A cysteine, set among leucines and an isoleucine on a helix flanked by acidic residues, marked the binding site on the target, an anti-sigma factor from Peptoniphilus.

Target sequence: MDTLKYQIPNDAKYFSTVRLMLSGILNILNRDIEEIEDLKMAVTETLNICHKLGEDDHIDLVFEIEEAKNIKIYVSEINEEKLDASEDLSLAKTIIDCLVDESHFDGNKFILSKKL

Starting minibinder, 74 residues: SSEAELELMKDVMISLLKKHIEEAYAGTPEGSAALIERMGKNLRNEPKLEESMQAFISDPENKKLFEAELAKMQ

The predicted pose of the binder on its target:
């Protein structure tokens, strides 16, 4: 189990740094281009949700890598009730649900899972 | 038939999702036409699509968007 932690300001100009980090991680794991782009899109949609809801000044990401099994990405903080109430964010949630193997909330942490 | 209706509803939903991606990711690698087409195919094959679509249209404003897009495709 490898864990990487990353924090950015809640500002869209830093979202590309998350995508670069994710690309680096998935290249180390020898994932193909389609898998990389799918997960980058899912994480970008999640960052857009964080930005629109505006819960905190920063976004915290934790990448948990279980080699040859899965990657889990924890994104905090996202208020589930506010997300569910937002008309503008329902498409973003749909895209995320279609691009990852599983996603759910644990409190205000949104968890994305993809099998490796 | 009900199968034809479901396939048409999926076409509408995928069209709305593609438009969202095009607008949100304009000028990025994720917003390229080739990747958007691939994402559309992936979304159509996603087992959760029907459930997500029903949740989407359960909201009156989203239903308006869905119906407007449906009208354009007919």
């Amino acid at each position: 189990m490898d864990t990487l932690k990353y924090q950015i300001p809640n500002d869209a100009k830093y979202f590309s740094t998350v995508r670069l980090m994710l690309s680096g991680i998935l290249n180390i794991l020898n994932r193909d281009i389609e898998e990389i782009e799918d997960l980058k899109m899912a994480v970008t949609e999640t960052l857009n949700i964080c930005h629109k809801l505006g819960e905190d000044d920063h976004i915290d990401l934790v990448f948990e890598i279980e080699e040859a099994k899965n990657i889990k990405i924890y994104v905090s903080e996202i208020n589930e009730e506010k997300l569910d109430a937002s008309e503008d964010l329902s498409l973003a949630k749909t895209i995320i649900d279609c691009l990852v193997d599983e996603s759910h909330f644990d409190g205000n942490k949104f968890i994305l899972s993809k099998k490796l | 038939s009900s199968e034809a209706e479901l396939e048409l509803m999926k076409d509408v939903m995928i069209s709305l999702l593609k438009k969202h991606i095009e607008e949100a990711y304009a000028g990025t690698p994720e917003g390229s036409a080739a990747l958007i087409e691939r994402m559309g195919k992936n979304l159509r094959n996603e087992p959760k699509l029907e459930e997500s679509m029903q949740a989407f249209i359960s909201d009156p404003e989203n239903k308006k968007l869905f119906e407007a897009e449906l009208a354009k495709m007919q």

All structures and binding effects were computed, and none was measured. Each variant carried one replacement in the binder and was compared with the template, the best design up to that point.

## Variant 1: Glu61 to aspartate

Aspartate took the place of Glu61, a helix 4 residue that grazed target Glu87. The predicted consequence was weaker binding. The complex could not be modelled reliably, leaving the cause unknown.

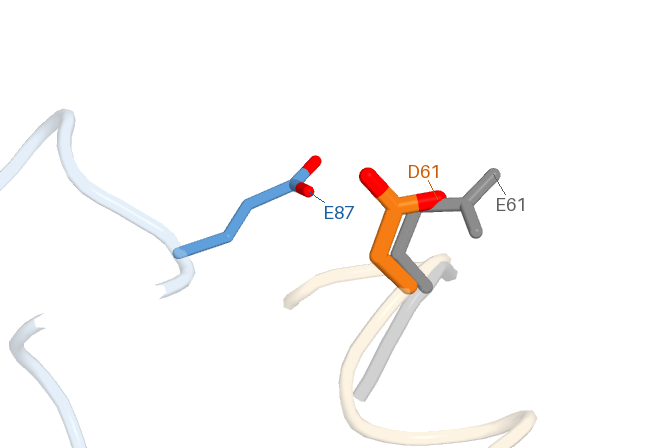
Aspartate (orange) in place of Glu61 (gray), overlaid on the template's pose, with target Glu87 (blue). The close-ups each come from a single predicted structure, whose polar contacts are dashed; a bond that most other predictions lack is treated as absent in the text.

## Variant 2: Glu30 to tyrosine

Tyrosine stood in place of Glu30, a loop residue that formed salt bridges with target Arg19 and Lys40, touched Met41 and lay near Glu37. Versus the template, this was predicted to be the weaker binder. No dependable pose emerged, perhaps because a neutral ring cannot sustain salt bridges.

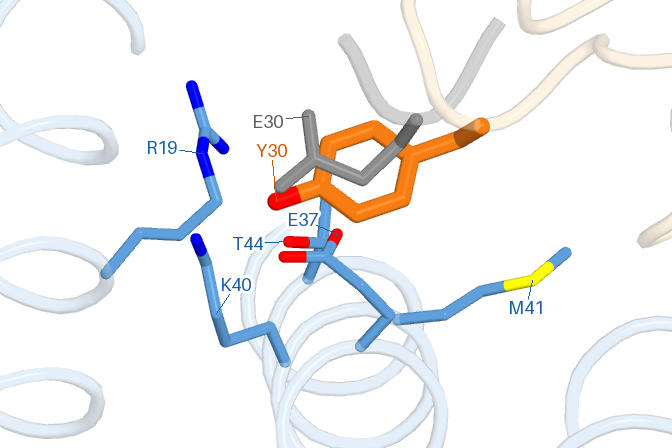
Tyrosine in place of Glu30, with target Arg19, Glu37, Lys40 and Met41.

## Variant 3: Asn42 to serine

Asn42, in helix 2, only brushed target Asp38. With serine in its place, the modelled binder appeared to outbind the template, and the replacement was kept. Ser42 hydrogen-bonded to Asp38, while binder Met39 and Leu43 reached target Met41 and Leu99, respectively. The smaller side chain may have let the helix settle closer, outweighing the loss of binder Arg38's salt bridge to Asp38 and of binder Tyr25's packing against target Glu45.

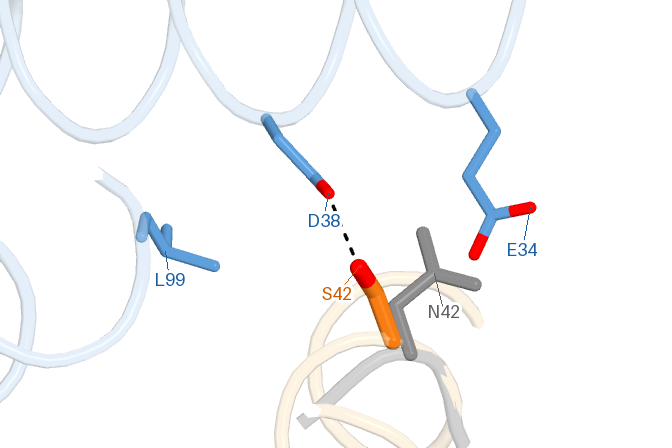
Serine in place of Asn42, the earlier binder overlaid on the new pose, with target Glu34, Asp38 and Leu99.

## Variant 4: Ser52 to threonine

Ser52, in helix 3, skimmed target Thr94, Asp97 and Cys98. Threonine in its place was predicted to render the binder less potent. It rested more fully against Thr94 and Cys98, so the contacts did not explain the decline; β-branched residues do, however, suit helices poorly.

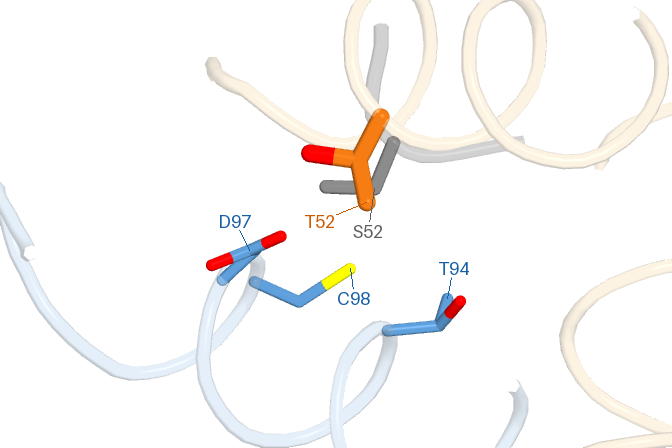
Threonine in place of Ser52, with target Thr94, Asp97 and Cys98.

## Variant 5: Tyr25 to alanine

Alanine took the place of Tyr25, which leaned from helix 1 onto target Thr44. Predicted binding worsened greatly. The binder could not be positioned with confidence, suggesting that the ring had helped to seat it.

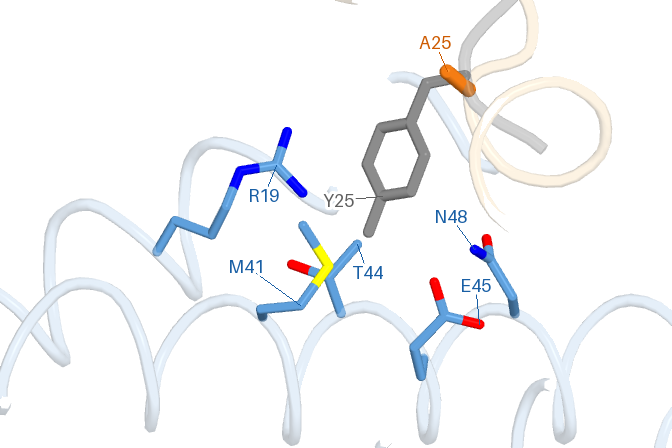
Alanine in place of Tyr25, overlaid on the template's pose, with target Met41, Thr44 and Glu45.

## Variant 6: Glu61 to lysine

Lysine stood in place of Glu61, which now lay against the like-charged target Glu87. Versus the template, this variant was predicted to be the weaker binder. Lys61 hydrogen-bonded to the backbone of target Asp84 and touched Ala85, Ser86 and Glu87. The binder's helix 1 also gained contacts, but binder Ser42 and Leu43 lost target Asp38 and Leu99, so a shifted interface may have outweighed any relief of repulsion.

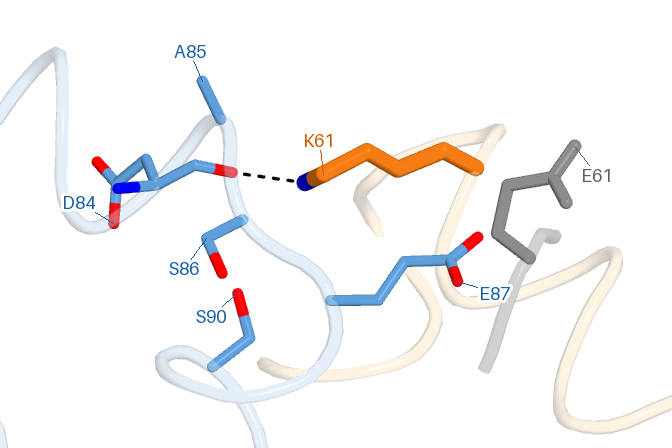
Lysine in place of Glu61, with target Asp84, Ala85, Ser86 and Glu87.

## Variant 7: Tyr25 to lysine

With lysine in place of Tyr25, the neighbor of target Thr44, the modelled binder fell far short of the template. Its placement was uncertain. A long, charged chain apparently substituted for the ring no better than alanine had.

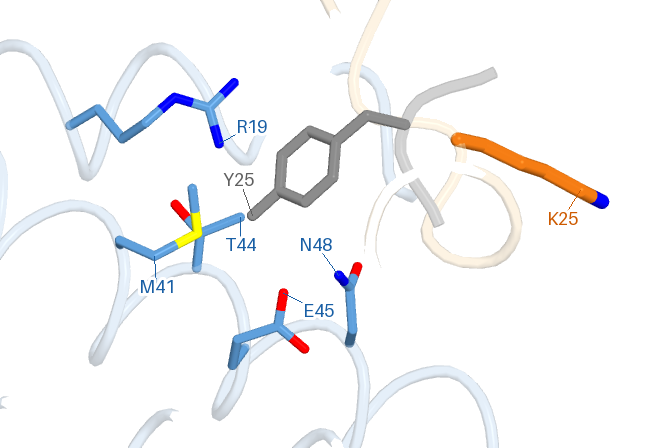
Lysine in place of Tyr25, overlaid on the template's pose, with target Met41, Thr44 and Glu45.

## Variant 8: Glu61 to histidine

Histidine in place of Glu61, beside target Glu87, was expected to leave the binder far less potent. No reliable arrangement was found to show why; removing the like charge was evidently not sufficient.

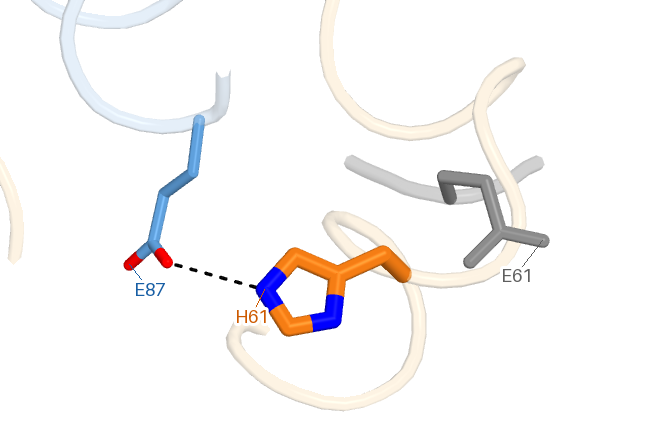
Histidine in place of Glu61, with target Glu87.

## Variant 9: His20 to tyrosine

Tyrosine took the place of His20, a helix 1 residue that hydrogen-bonded to target Glu45 and nestled against Leu91, Ala92 and Ile95. Computed binding worsened. Tyr20 kept Glu45 and Ile95 but left Leu91 and Ala92, and binder Lys48 lost its hydrogen bonds to the target backbone at Asp97, Val100 and Asp101. These losses plausibly outweighed the return of binder Arg38's salt bridge.

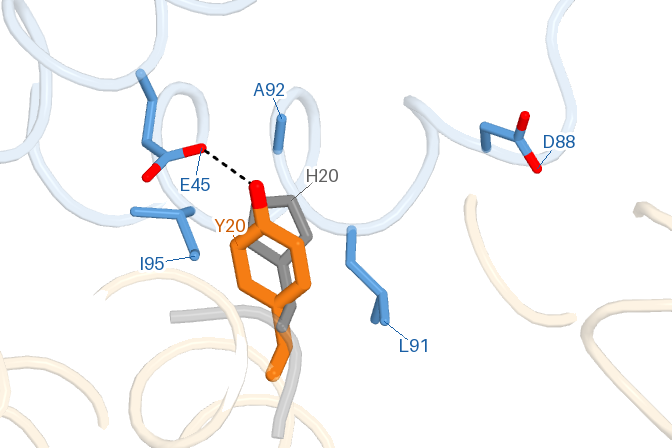
Tyrosine in place of His20, with target Glu45, Leu91, Ala92 and Ile95.

## Variant 10: His20 to methionine

Methionine stood in place of His20, which spanned target Glu45 and the nonpolar patch around Ile95. Versus the template, this was predicted to be a much weaker binder. No trustworthy pose resulted, possibly because methionine offers neither a ring nor a side-chain hydrogen-bond donor.

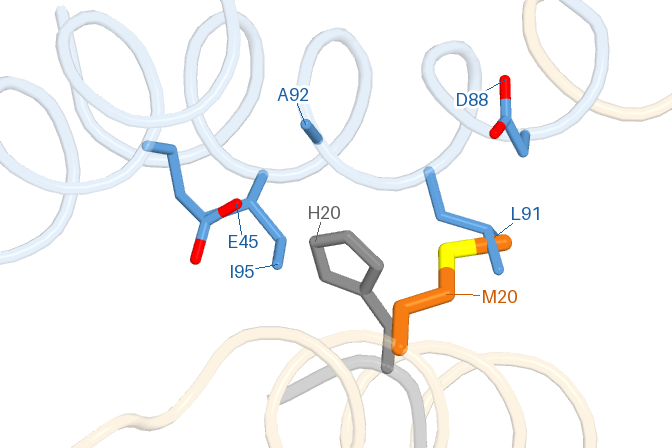
Methionine in place of His20, overlaid on the template's pose, with target Glu45, Leu91 and Ile95.

## Variant 11: Leu35 to tyrosine

Leu35, in helix 2, had no persistent target contact in the template. With tyrosine in its place, the binder was predicted to outbind the template, and the replacement was kept. Tyr35 met target Met41, and binder Tyr25 again rested against target Glu45. The larger side chain probably crossed a gap that leucine had left open.

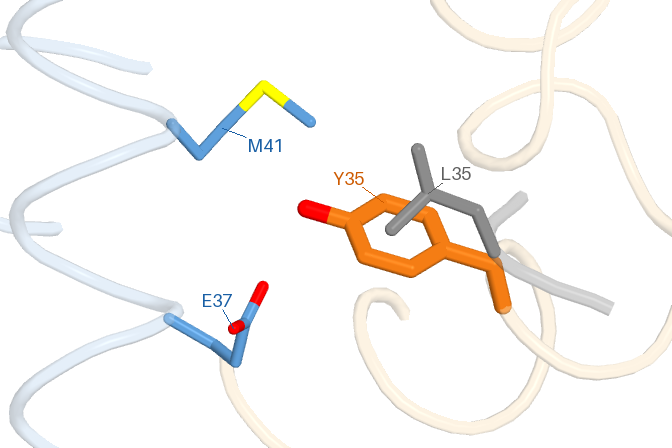
Tyrosine in place of Leu35, with target Glu37 and Met41.

## Variant 12: Glu46 to serine

The binder's loop residue Glu46 lay against target Cys98 and Leu99, near the like-charged Asp38. Serine in its place was predicted to render the binder far more potent, and was carried forward. Ser46 stayed against Cys98 and hydrogen-bonded to its backbone. Binder Arg38 regained its salt bridge with Asp38, and binder Leu17 and Glu30 met target Leu91 and Met41, although binder Lys48 released target Val100. Exchanging a repulsive charge for a short hydrogen-bonding group likely accounted for the gain.

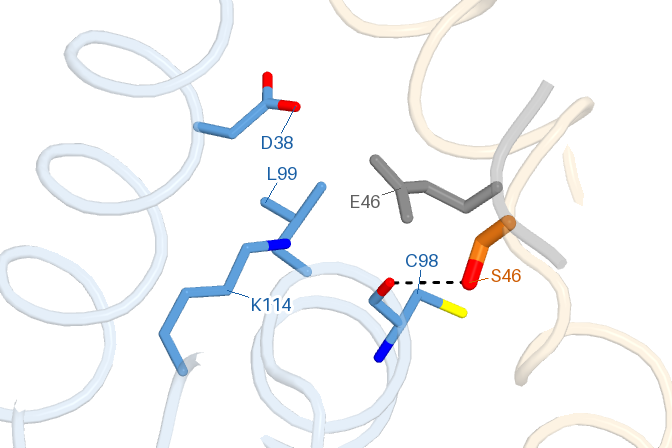
Serine in place of Glu46, with target Asp38, Cys98 and Leu99.

## Variant 13: Arg38 to glutamate

Glutamate took the place of binder Arg38, in helix 2, which touched target Glu34 and paired with target Asp38. Predicted binding roughly held, and the template was unchanged. Glu38 found no lasting partner, but binder Ser42 gained a hydrogen bond to Glu34. That bond may have compensated, or the salt bridge may have contributed little.

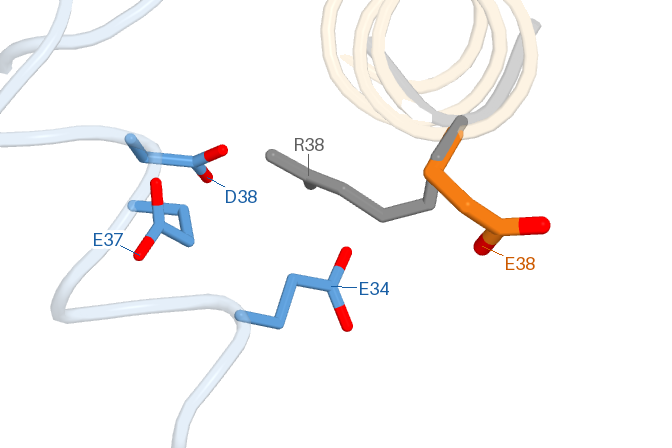
Glutamate in place of Arg38, with target Glu34, Glu37 and Asp38.

## Variant 14: Glu61 to phenylalanine

Phenylalanine stood in place of Glu61, still adjoining target Glu87. The variant was computed to be about as good a binder as the template and was not adopted. The ring preserved the Glu87 contact, which did not explain why it was tolerated when other residues, on earlier templates, were not.

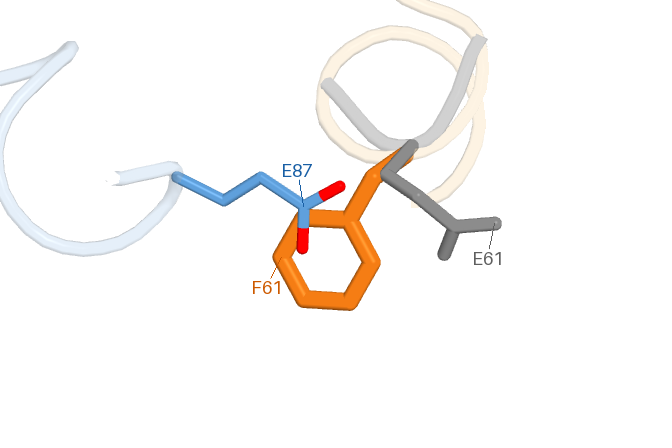
Phenylalanine in place of Glu61, with target Glu87.

## Variant 15: Asp59 to asparagine

Asp59, in a binder loop, held its negative charge near target Glu87. With asparagine in its place, the modelled binder appeared to match the template, which was retained. Asn59 made no consistent contact, and the repulsion it removed had presumably been minor.

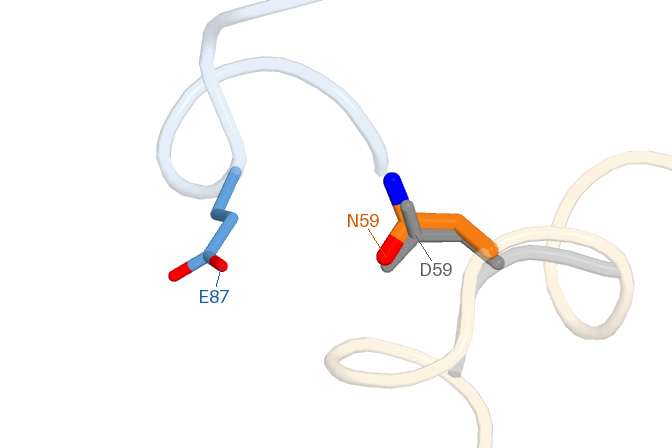
Asparagine in place of Asp59, with target Glu87.

## Variant 16: His20 to tyrosine on a later template

His20 still engaged target Glu45, Leu91, Ala92 and Ile95. Tyrosine in its place was now expected to leave potency about equal, and histidine was kept. Tyr20 preserved all those contacts, perhaps explaining the difference from variant 9. Binder Tyr35 gained target Glu37, while binder Tyr25 lost a hydrogen bond to target Asn48.

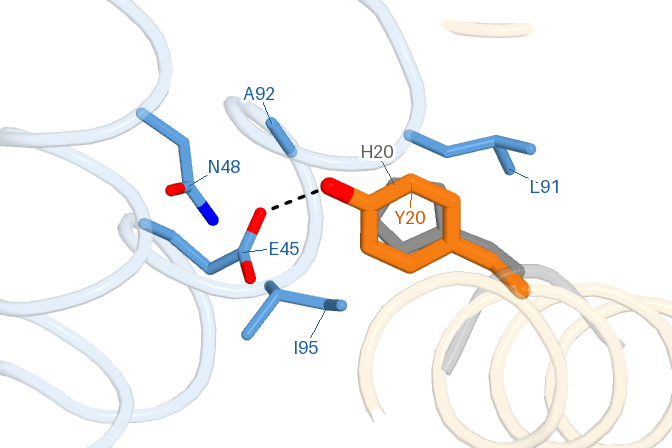
Tyrosine in place of His20, with target Glu45, Asn48, Leu91, Ala92 and Ile95.

## Variant 17: Lys48 to arginine

Arginine took the place of Lys48, a helix 3 residue hydrogen-bonded to the backbone of target Asp97 and Asp101. Computed binding essentially held, and lysine stayed. Arg48 kept the Asp97 bond, bonded to target Ser103 and lay along Asp97, Asp101 and Glu102, while binder Leu43 lost target Cys98. Gains and losses seemingly cancelled.

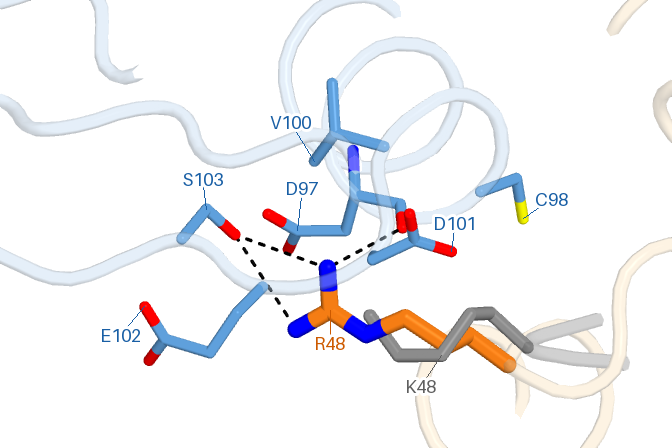
Arginine in place of Lys48, with target Asp97, Asp101, Glu102 and Ser103.

## The best design and the target's preferences

The best design combined serine in place of Asn42, tyrosine in place of Leu35 and serine in place of Glu46. Its interface was modelled with confidence, and its predicted binding far exceeded that of the start.

Final sequence: SSEAELELMKDVMISLLKKHIEEAYAGTPEGSAAYIERMGKSLRNSPKLEESMQAFISDPENKKLFEAELAKMQ

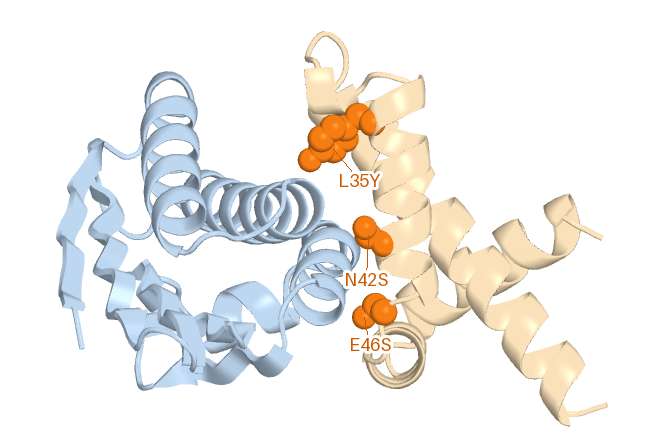
The final complex, with the target pale blue, the binder pale orange and side chains differing from the start as orange spheres.

The predictions favored nonpolar cover for target Leu91, Ile95, Cys98 and Leu99, supplied by binder Leu17, Ile21, Met39, Leu43, Leu49 and Phe56, although these were never varied. They favored hydrogen-bonding rings at binder positions 20 and 25, facing target Glu45, and tyrosine at 35, reaching target Met41. Small hydroxyl side chains suited positions 42 and 46, bonding to target Asp38 and the Cys98 backbone, and glutamate suited position 30, opposite target Arg19. Either lysine or arginine served at binder position 48, and the charges at 38 and 59 seemed to matter little.

The predictions disfavored removing the ring at binder position 20 or 25, glutamate at 46 near target Asp38, tyrosine at 30 and threonine at 52. At position 61, nothing tried surpassed glutamate, despite its acidic neighbor on the target.